# Shaping an antibody against an ArsR family regulator

A glutamine at the tip of a helix offers both its backbone and its side chain to an antibody loop. It belongs to our target, an ArsR family transcriptional regulator from Opitutae. Every structure and outcome here is computed, and none rests on a binding measurement.

Target sequence: MELIPIYECLCDPTRLRLLNVLAQGPLCVCHFQEILAEPQVKISKHLAYLRARGLVEVERQGNWMVYGLPAKPARELKANLACLQDCAQEDPVFKRDLARLKRLAPKFAETSPCGCS

Starting antibody Fv: VH: EVQLVQSGAEVKKPGSSVKVSCKASGGSISDGLISWVRQAPGQGLEWMGVIDPEKDITNYAQKFQGRVTITADESTSTAYMELSSLRSEDTAVYYCARQIRVTRYFDSWGQGTLVTVSS VL: NFMLTQPHSVSESPGKTVTISCTRSSGKLGYHRVQWYQQRPGSAPTTVIYEVYKRASGVPDRFSGSIDSSSNSASLTISGLKTEDEADYYCQSHEQFEYYDVFGGGTKLTVL

Backbone model:
């Protein structure tokens, strides 16, 4: 709704990477860890930050906490997410993240033990 | 596991309305989304619309906009789909399905309700 | 909104492998926005594959899913075909930022 909170969320390299990967679909914390090659504690902190401000949603599926983009985001958030997805096509860090996601996604379907919070 | 039990088969005349119920058990109707999907004889699945009972949001396929109304009653854990101005081509099996909010897949389907529209 | 295109029918012998495609007309499938459902005659649909790759509970590992981002297409692959696999198969996807779902036209699988 308000632009300042949205831009505060977007003004961090790790949070932009998380949002860019989530544009491809929902994931749990351990999957983000494998894609971004960042510590789980750092990823969890950023996901909590985004969740508290309405940029991501979470749902429990068994032992898993699954994070996703809102299904019906506010207009301002939707516009900014669309801008990120458009710009991310050329950013080398985002391209590497998506390449890792593409390689790892079939493997993620075979694993279920990750307890994410 | 959520189980969805729908109301029984109905025979309707053209121009009338039908209201199909979908009761959830083993969980609350508000634990996910409820979509309605129909299937005419010999045809494929056709998505009609959805309700998010928790957020009180509905959306309908353009084809049914203005004729369909989807509601939910959390106190009875029951969703409803009402289709008005019935025509013979509305003869179909009508399914309710529970949809997971974040991942958006349908994890439980009702048994289906045959609605026959004939003169 | 968008359309999902599937072949109308496919057939193959028991023990063989079949692949059913699902192509989205606009907007990206991503790596999680495709589900597959099986429907036997006279029955409600049941989930086979969700989020492109994941098998629903009780689904044999001979069922698998894949995606080709360059063609914006997903596939359901069934290996070791059994006569019990004879059914209609539907893919489903959704709008990223709206409560809106689309089914493919369905594919009749015949196991000869």
């Amino acid at each position: 709704m308000e632009l300042i909170p949205i831009y505060e969320c977007l003004c961090d390299p790790t949070r932009l990477r998380l949002l860019n990967v989530l544009a491809q679909g929902p994931l749990c914390v351990c999957h983000f860890q494998e894609i971004l090659a960042e510590p789980q504690v750092k990823i969890s902190k950023h996901l909590a930050y985004l969740r508290a401000r309405g940029l991501v949603e979470v749902e429990r599926q068994g032992n898993w906490m699954v994070y996703g983009l809102p299904a019906k985001p506010a207009r301002e958030l939707k516009a900014n997410l669309a801008c990120l997805q458009d710009c991310a096509q050329e950013d080398p860090v985002f391209k590497r993240d998506l390449a890792r996601l593409k390689r790892l996604a079939p493997k993620f379907a075979e694993t279920s033990p990750c307890g994410c919070s | 596991e959520v189980q969805l039990v729908q109301s029984g088969a109905e025979v309707k005349k053209p121009g009338s309305s039908v209201k199909v119920s979908c009761k959830a058990s083993g969980g609350s109707i508000s634990d996910g989304l409820i979509s309605w999907v129909r299937q005419a004889p010999g045809q494929g699945l056709e998505w009609m619309g959805v309700i998010d009972p928790e957020k009180d949001i509905t959306n309908y396929a353009q084809k049914f906009q203005g004729r369909v109304t989807i509601t939910a009653d959390e106190s009875t854990s029951t969703a409803y789909m009402e289709l008005s101005s019935l025509r013979s081509e509305d003869t179909a099996v009508y399914y309710c399905a529970r949809q997971i909010r974040v991942t958006r897949y349908f994890d439980s389907w009702g048994q289906g309700t045959l609605v026959t529209v004939s003169s | 909104n968008f359309m999902l295109t599937q072949p109308h029918s496919v057939s193959e012998s028991p023990g063989k492998t079949v692949t059913i495609s699902c192509t989205r007309s606009s907007g990206k499938l991503g790596y999680h926005r495709v589900q597959w459902y099986q429907q036997r005659p006279g029955s409600a649909p049941t989930t086979v594959i969700y989020e492109v790759y994941k098998r629903a509970s009780g689904v044999p590992d001979r069922f698998s899913g894949s995606i080709d981002s360059s063609s914006n297409s997903a596939s359901l692959t069934i290996s070791g075909l059994k006569t019990e696999d004879e059914a209609d198969y539907y893919c489903q996807s959704h709008e990223q930022f709206e409560y809106y779902d689309v089914f493919g036209g369905g594919t009749k699988l015949t196991v000869l």

Numbering runs sequentially along each chain. Binder residues carry VH or VL, and all others belong to the target. Each round starts from the best design so far.

## Round 1: Threonine in place of VL His32, asparagine in place of VL Arg33

Problem: After these substitutions, does the antibody bind more or less avidly?

Solution: Less avidly, the prediction suggests, so both are dropped. In CDR-L1, VL His32 hydrogen-bonds to Gln24 and lies along Gly25 to Leu27, while VL Arg33 bonds to the Ala23 backbone. Threonine makes no lasting contact, and asparagine only grazes Pro26. Either loss could matter.

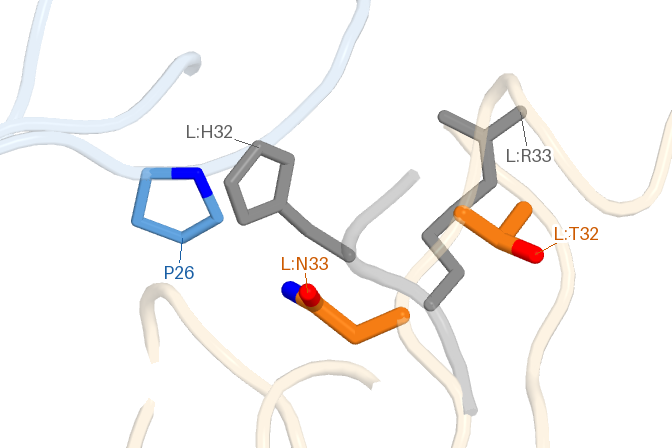
Threonine and asparagine in place of VL His32 and Arg33 near Pro26, with old side chains gray (overlaid on the new pose), new ones orange and the target blue. In every panel, a dashed line is a polar contact in that particular model; some don't hold up in repeat predictions, and the text doesn't count them.

## Round 2: Glutamate in place of VL Gly30, tryptophan in place of VL Tyr31, methionine in place of VL Phe97

Problem: How well does this variant bind?

Solution: Probably far less well, by prediction, and it is discarded. VL Tyr31 originally meets Gln24, Leu101 and Lys102, while VL Phe97 nestles among Leu69, Pro73, Lys78 and Leu81. The variant cannot be placed reliably on the target, so the cause stays unclear.

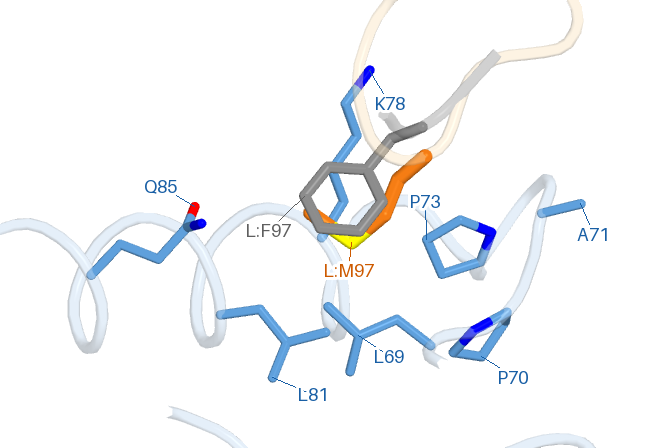
Methionine in place of VL Phe97, with Leu69, Pro73, Lys78 and Leu81.

## Round 3: Glutamine in place of VL Phe97

Problem: Does the glutamine variant lose affinity?

Solution: Yes, predicted affinity falls sharply, so phenylalanine stays. Glutamine at this CDR-L3 position still reaches Pro73 and Lys78 but loses Leu69 and Leu81. A polar amide is presumably a poor partner for those greasy leucines.

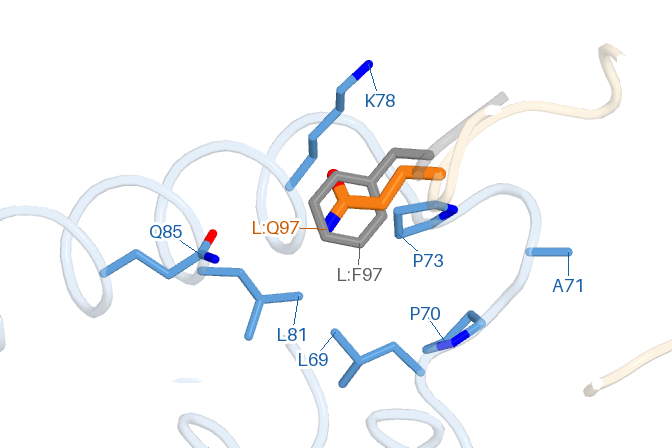
Glutamine in place of VL Phe97, with Leu69, Pro73, Lys78 and Leu81.

## Round 4: Glycine in place of VH Ile100

Problem: With glycine here, is binding more or less avid?

Solution: More avid, as modelled, and glycine is carried forward. Both residues merely brush the target, but their CDR-H3 neighbours shift. VH Val102 gains Val58, and VH Thr103 trades Pro26 for backbone and side-chain hydrogen bonds to Glu59. Glycine's flexibility may let the loop settle against this strand.

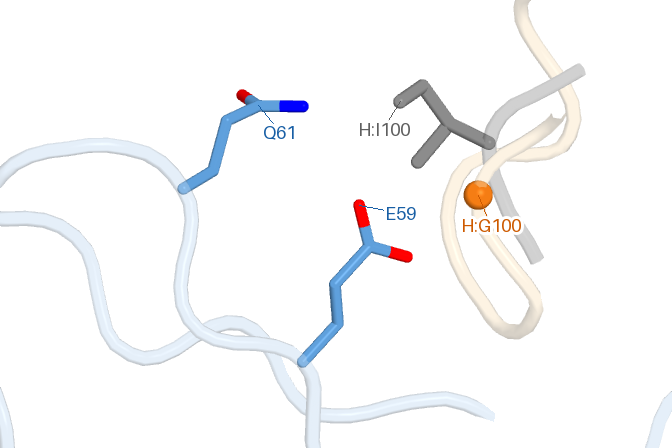
Glycine in place of VH Ile100, with Glu59 and Gln61.

## Round 5: Threonine in place of VL Gly30, asparagine in place of VL Tyr31

Problem: How well does the antibody bind now?

Solution: About as well as before, in the prediction, so neither is adopted. Both new residues lack stable contacts. The tyrosine's packing against Gln24, Leu101 and Lys102 disappears, suggesting that it is dispensable here.

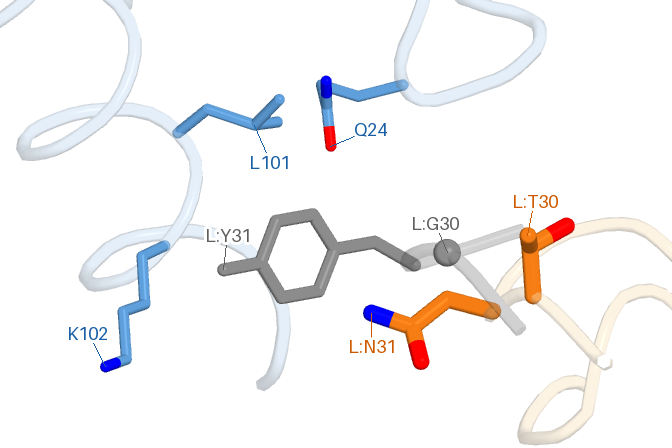
Threonine and asparagine in place of VL Gly30 and Tyr31, with target Gln24, Leu101 and Lys102.

## Round 6: Tryptophan in place of VL Tyr31, lysine in place of VL Arg33, methionine in place of VL Glu98

Problem: Does this trio cost affinity?

Solution: Yes, computed affinity drops, and the trio is set aside. Tryptophan keeps Leu101 and swaps Gln24 and Lys102 for Leu27 and Ala105. Lysine loses arginine's bond to Ala23. Methionine keeps the backbone bond with Ala71 but, being uncharged, forfeits salt bridges to Lys72 and Lys78. The lost polar contacts may explain the decline.

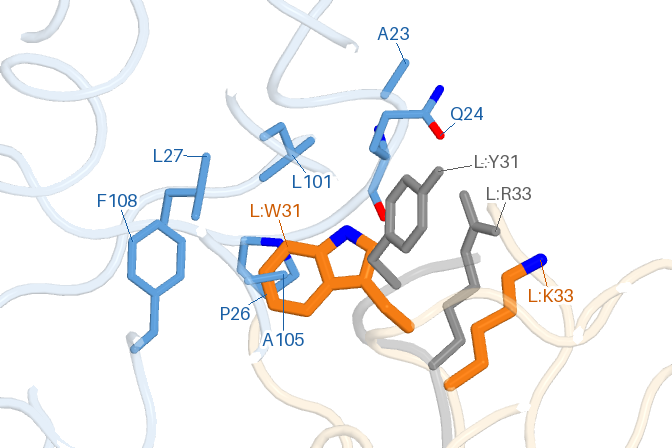
Tryptophan and lysine in place of VL Tyr31 and Arg33, with target Ala23, Leu27, Leu101 and Ala105.

## Round 7: Phenylalanine in place of VL Tyr53, tryptophan in place of VL Lys54

Problem: Does this CDR-L2 variant bind more or less avidly?

Solution: Apparently neither; predicted binding looks unchanged, and the pair is not kept. Phenylalanine covers Ala105, Pro106 and Ala109 just as tyrosine does. Tryptophan extends beyond lysine's Ala109 contact to His31, Phe108 and Pro113, without evident benefit.

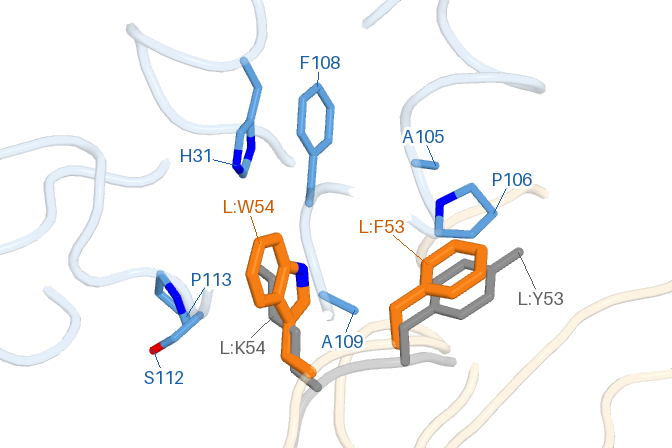
Phenylalanine and tryptophan in place of VL Tyr53 and Lys54, with target Ala105, Phe108 and Ala109.

## Round 8: Asparagine in place of VH Val102, histidine in place of VL Tyr31, methionine in place of VL His32

Problem: How well does this combination bind?

Solution: Less well, the modelling suggests, so it is dropped. Asparagine keeps valine's backbone bond to Glu59 but loses its packing on Pro26, Glu57, Val58, Glu59 and Val66. Histidine gives up Leu101, although it and methionine both make backbone bonds to Gln24. Losing valine's nonpolar surface is a plausible but unproven cause.

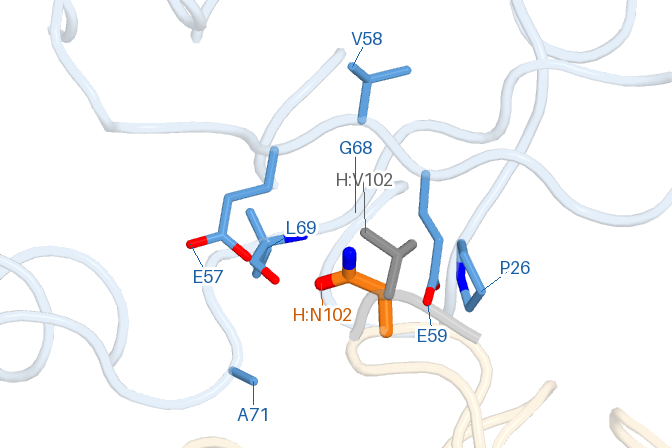
Asparagine in place of VH Val102, with Pro26, Glu57, Val58 and Glu59.

## Round 9: Aspartate in place of VL Gly30, valine in place of VL Tyr53, phenylalanine in place of VL Tyr99

Problem: Does this variant lose affinity?

Solution: No, predicted affinity is preserved, and the best design so far stands. Aspartate finds no steady partner, valine retains only Ala109, and phenylalanine keeps Ala71 and Lys72. VL Tyr31 loses its packing, which new CDR-H3 contacts with Glu57 and Gly68 may offset.

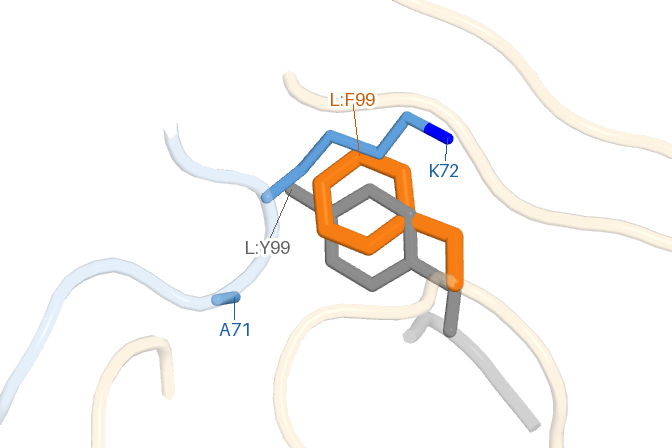
Phenylalanine in place of VL Tyr99, with Ala71 and Lys72.

## Round 10: Leucine in place of VH Phe106, valine in place of VL Gln96, asparagine in place of VL Asp101

Problem: Is binding now more or less avid?

Solution: Less avid, by computation, so none is kept. Valine exchanges glutamine's hydrogen bond to the Ala23 backbone for packing on Leu69. The other two positions have no persistent target contact before or after, so any effect of theirs is probably indirect.

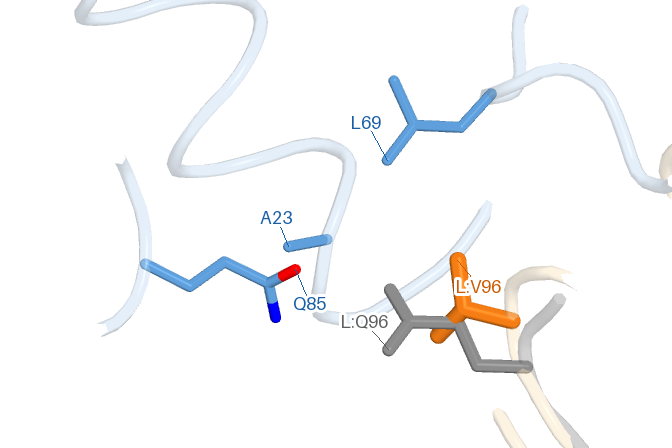
Valine in place of VL Gln96, with Ala23, Leu69 and Gln85.

## Round 11: Leucine in place of VL Phe97

Problem: How well does the leucine variant bind?

Solution: It is expected to bind about as well, and phenylalanine stays. Leucine reaches the same four residues, including the two leucines that glutamine misses. This pocket seems to need nonpolar bulk of suitable shape, with or without a ring.

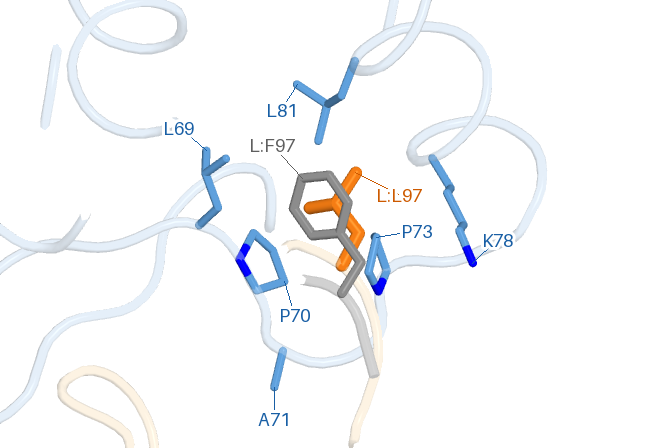
Leucine in place of VL Phe97, with Leu69, Pro73, Lys78 and Leu81.

## Round 12: Tyrosine in place of VL Gly30, phenylalanine in place of VL His32

Problem: Does this pair cost affinity?

Solution: No, predicted affinity rises, and both are carried forward. Tyrosine rests against Gln24, which glycine hardly reaches. Phenylalanine keeps Gly25 and Leu27, adds Gln24, Leu101 and Ala105, and pairs its backbone with Gln24. Its ring plausibly suits this largely nonpolar patch, though either substitution could drive the gain.

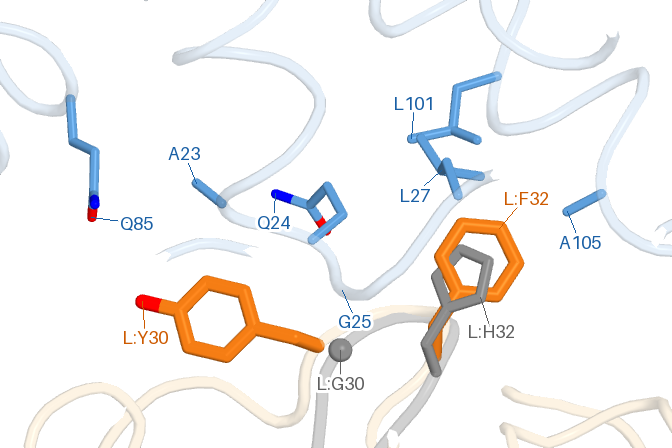
Tyrosine and phenylalanine in place of VL Gly30 and His32, with target Gln24, Leu27, Leu101 and Ala105.

## Round 13: Threonine in place of VH Val102, aspartate in place of VH Tyr105, aspartate in place of VL Glu51

Problem: Does this variant bind more or less avidly?

Solution: Far less avidly, as predicted, and it is discarded. Threonine adds a hydrogen bond to Glu59 but loses valine's strand packing, while VH Thr103 lets go of Glu59. VH Asp105, like tyrosine, only skims Gln61, and the shorter VL Asp51 withdraws from Pro26. A loosened grip on the strand may be responsible.

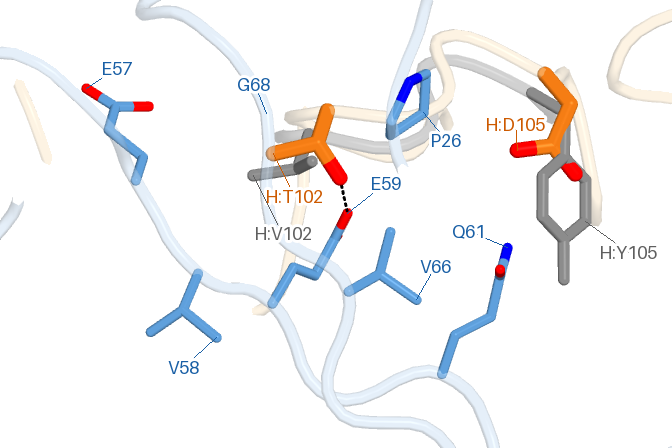
Threonine and aspartate in place of VH Val102 and Tyr105, with target Glu57, Val58, Glu59 and Gln61.

## Round 14: Valine in place of VH Arg101, histidine in place of VL Glu98

Problem: After these substitutions, how well does the antibody bind?

Solution: Much less well, the prediction says, so both are dropped. The backbone bonds to Glu59 and Ala71 survive, but histidine loses the Lys72 salt bridge. Valine also removes a positive charge near the acidic strand, and the two effects cannot be separated here.

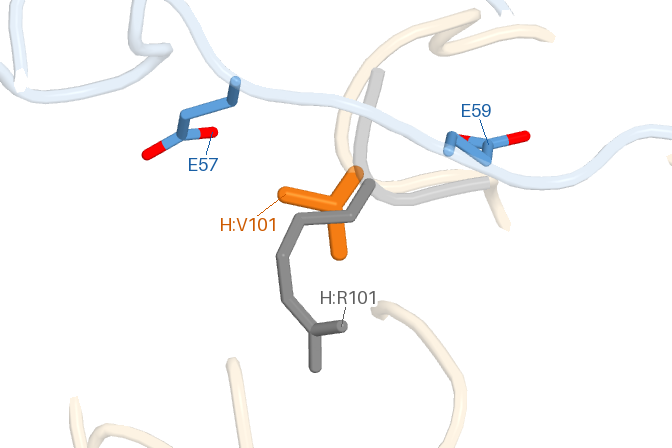
Valine in place of VH Arg101, with Glu57 and Glu59.

## Round 15: Histidine in place of VH Arg101, valine in place of VL Gln96, leucine in place of VL Phe97

Problem: Does this combination lose affinity?

Solution: No, it gains predicted affinity, and all three are kept. Histidine preserves the backbone bond to Glu59, leucine fills phenylalanine's pocket, and valine gives up the Ala23 hydrogen bond. Elsewhere, VH Arg104 gains Ala71, VL Tyr30 gains Ala23 and VL Tyr31 regains Leu101. The substituted residues' own contacts do not explain the improvement; the loops may simply seat better.

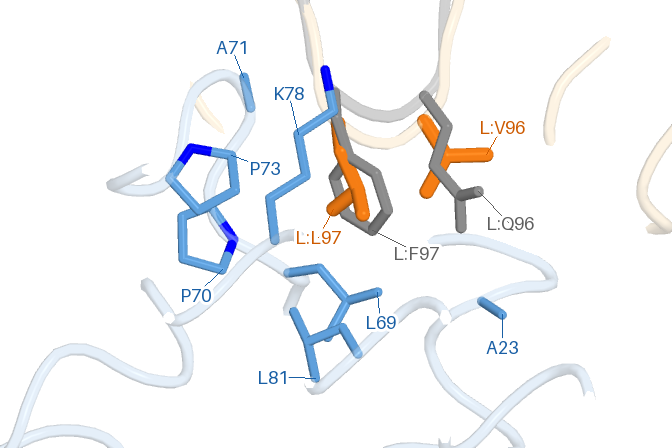
Valine and leucine in place of VL Gln96 and Phe97, with target Ala23, Leu69, Pro73 and Leu81.

## What this target wants

The round 15 design is the best overall, with far better predicted binding than the start. It carries VH Gly100 and His101, plus VL Tyr30, Phe32, Val96 and Leu97.

Final sequence: VH: EVQLVQSGAEVKKPGSSVKVSCKASGGSISDGLISWVRQAPGQGLEWMGVIDPEKDITNYAQKFQGRVTITADESTSTAYMELSSLRSEDTAVYYCARQGHVTRYFDSWGQGTLVTVSS VL: NFMLTQPHSVSESPGKTVTISCTRSSGKLYYFRVQWYQQRPGSAPTTVIYEVYKRASGVPDRFSGSIDSSSNSASLTISGLKTEDEADYYCQSHEVLEYYDVFGGGTKLTVL

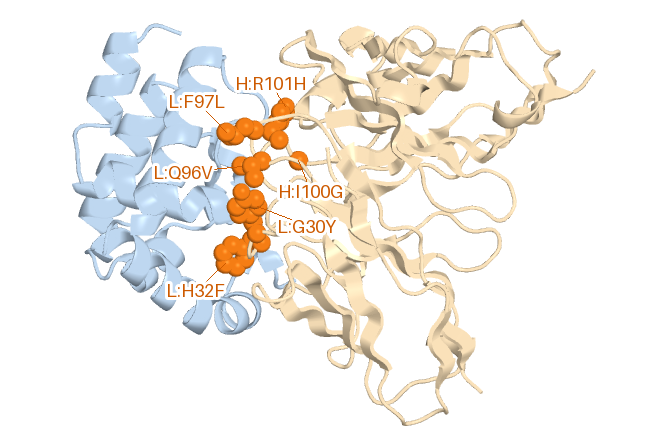
The final complex, with the target pale blue, the binder pale orange and side chains that differ from the start as orange spheres.

The predictions most directly favor leucine or phenylalanine at VL 97, against Leu69 and Leu81, and glycine at VH 100, with VH Thr103 bonding to Glu59.

On the less certain evidence of combined substitutions, they favor aromatic rings at VL 30 and 32 around Gln24, nonpolar valine at VH 102 on the strand, arginine at VL 33 for the Ala23 backbone, and glutamate at VL 98 opposite Lys72. Extra bulk in CDR-L2 brings no predicted gain. The predictions argue against polar side chains at VL 97 or VH 102, and against removing the charge at VL 98.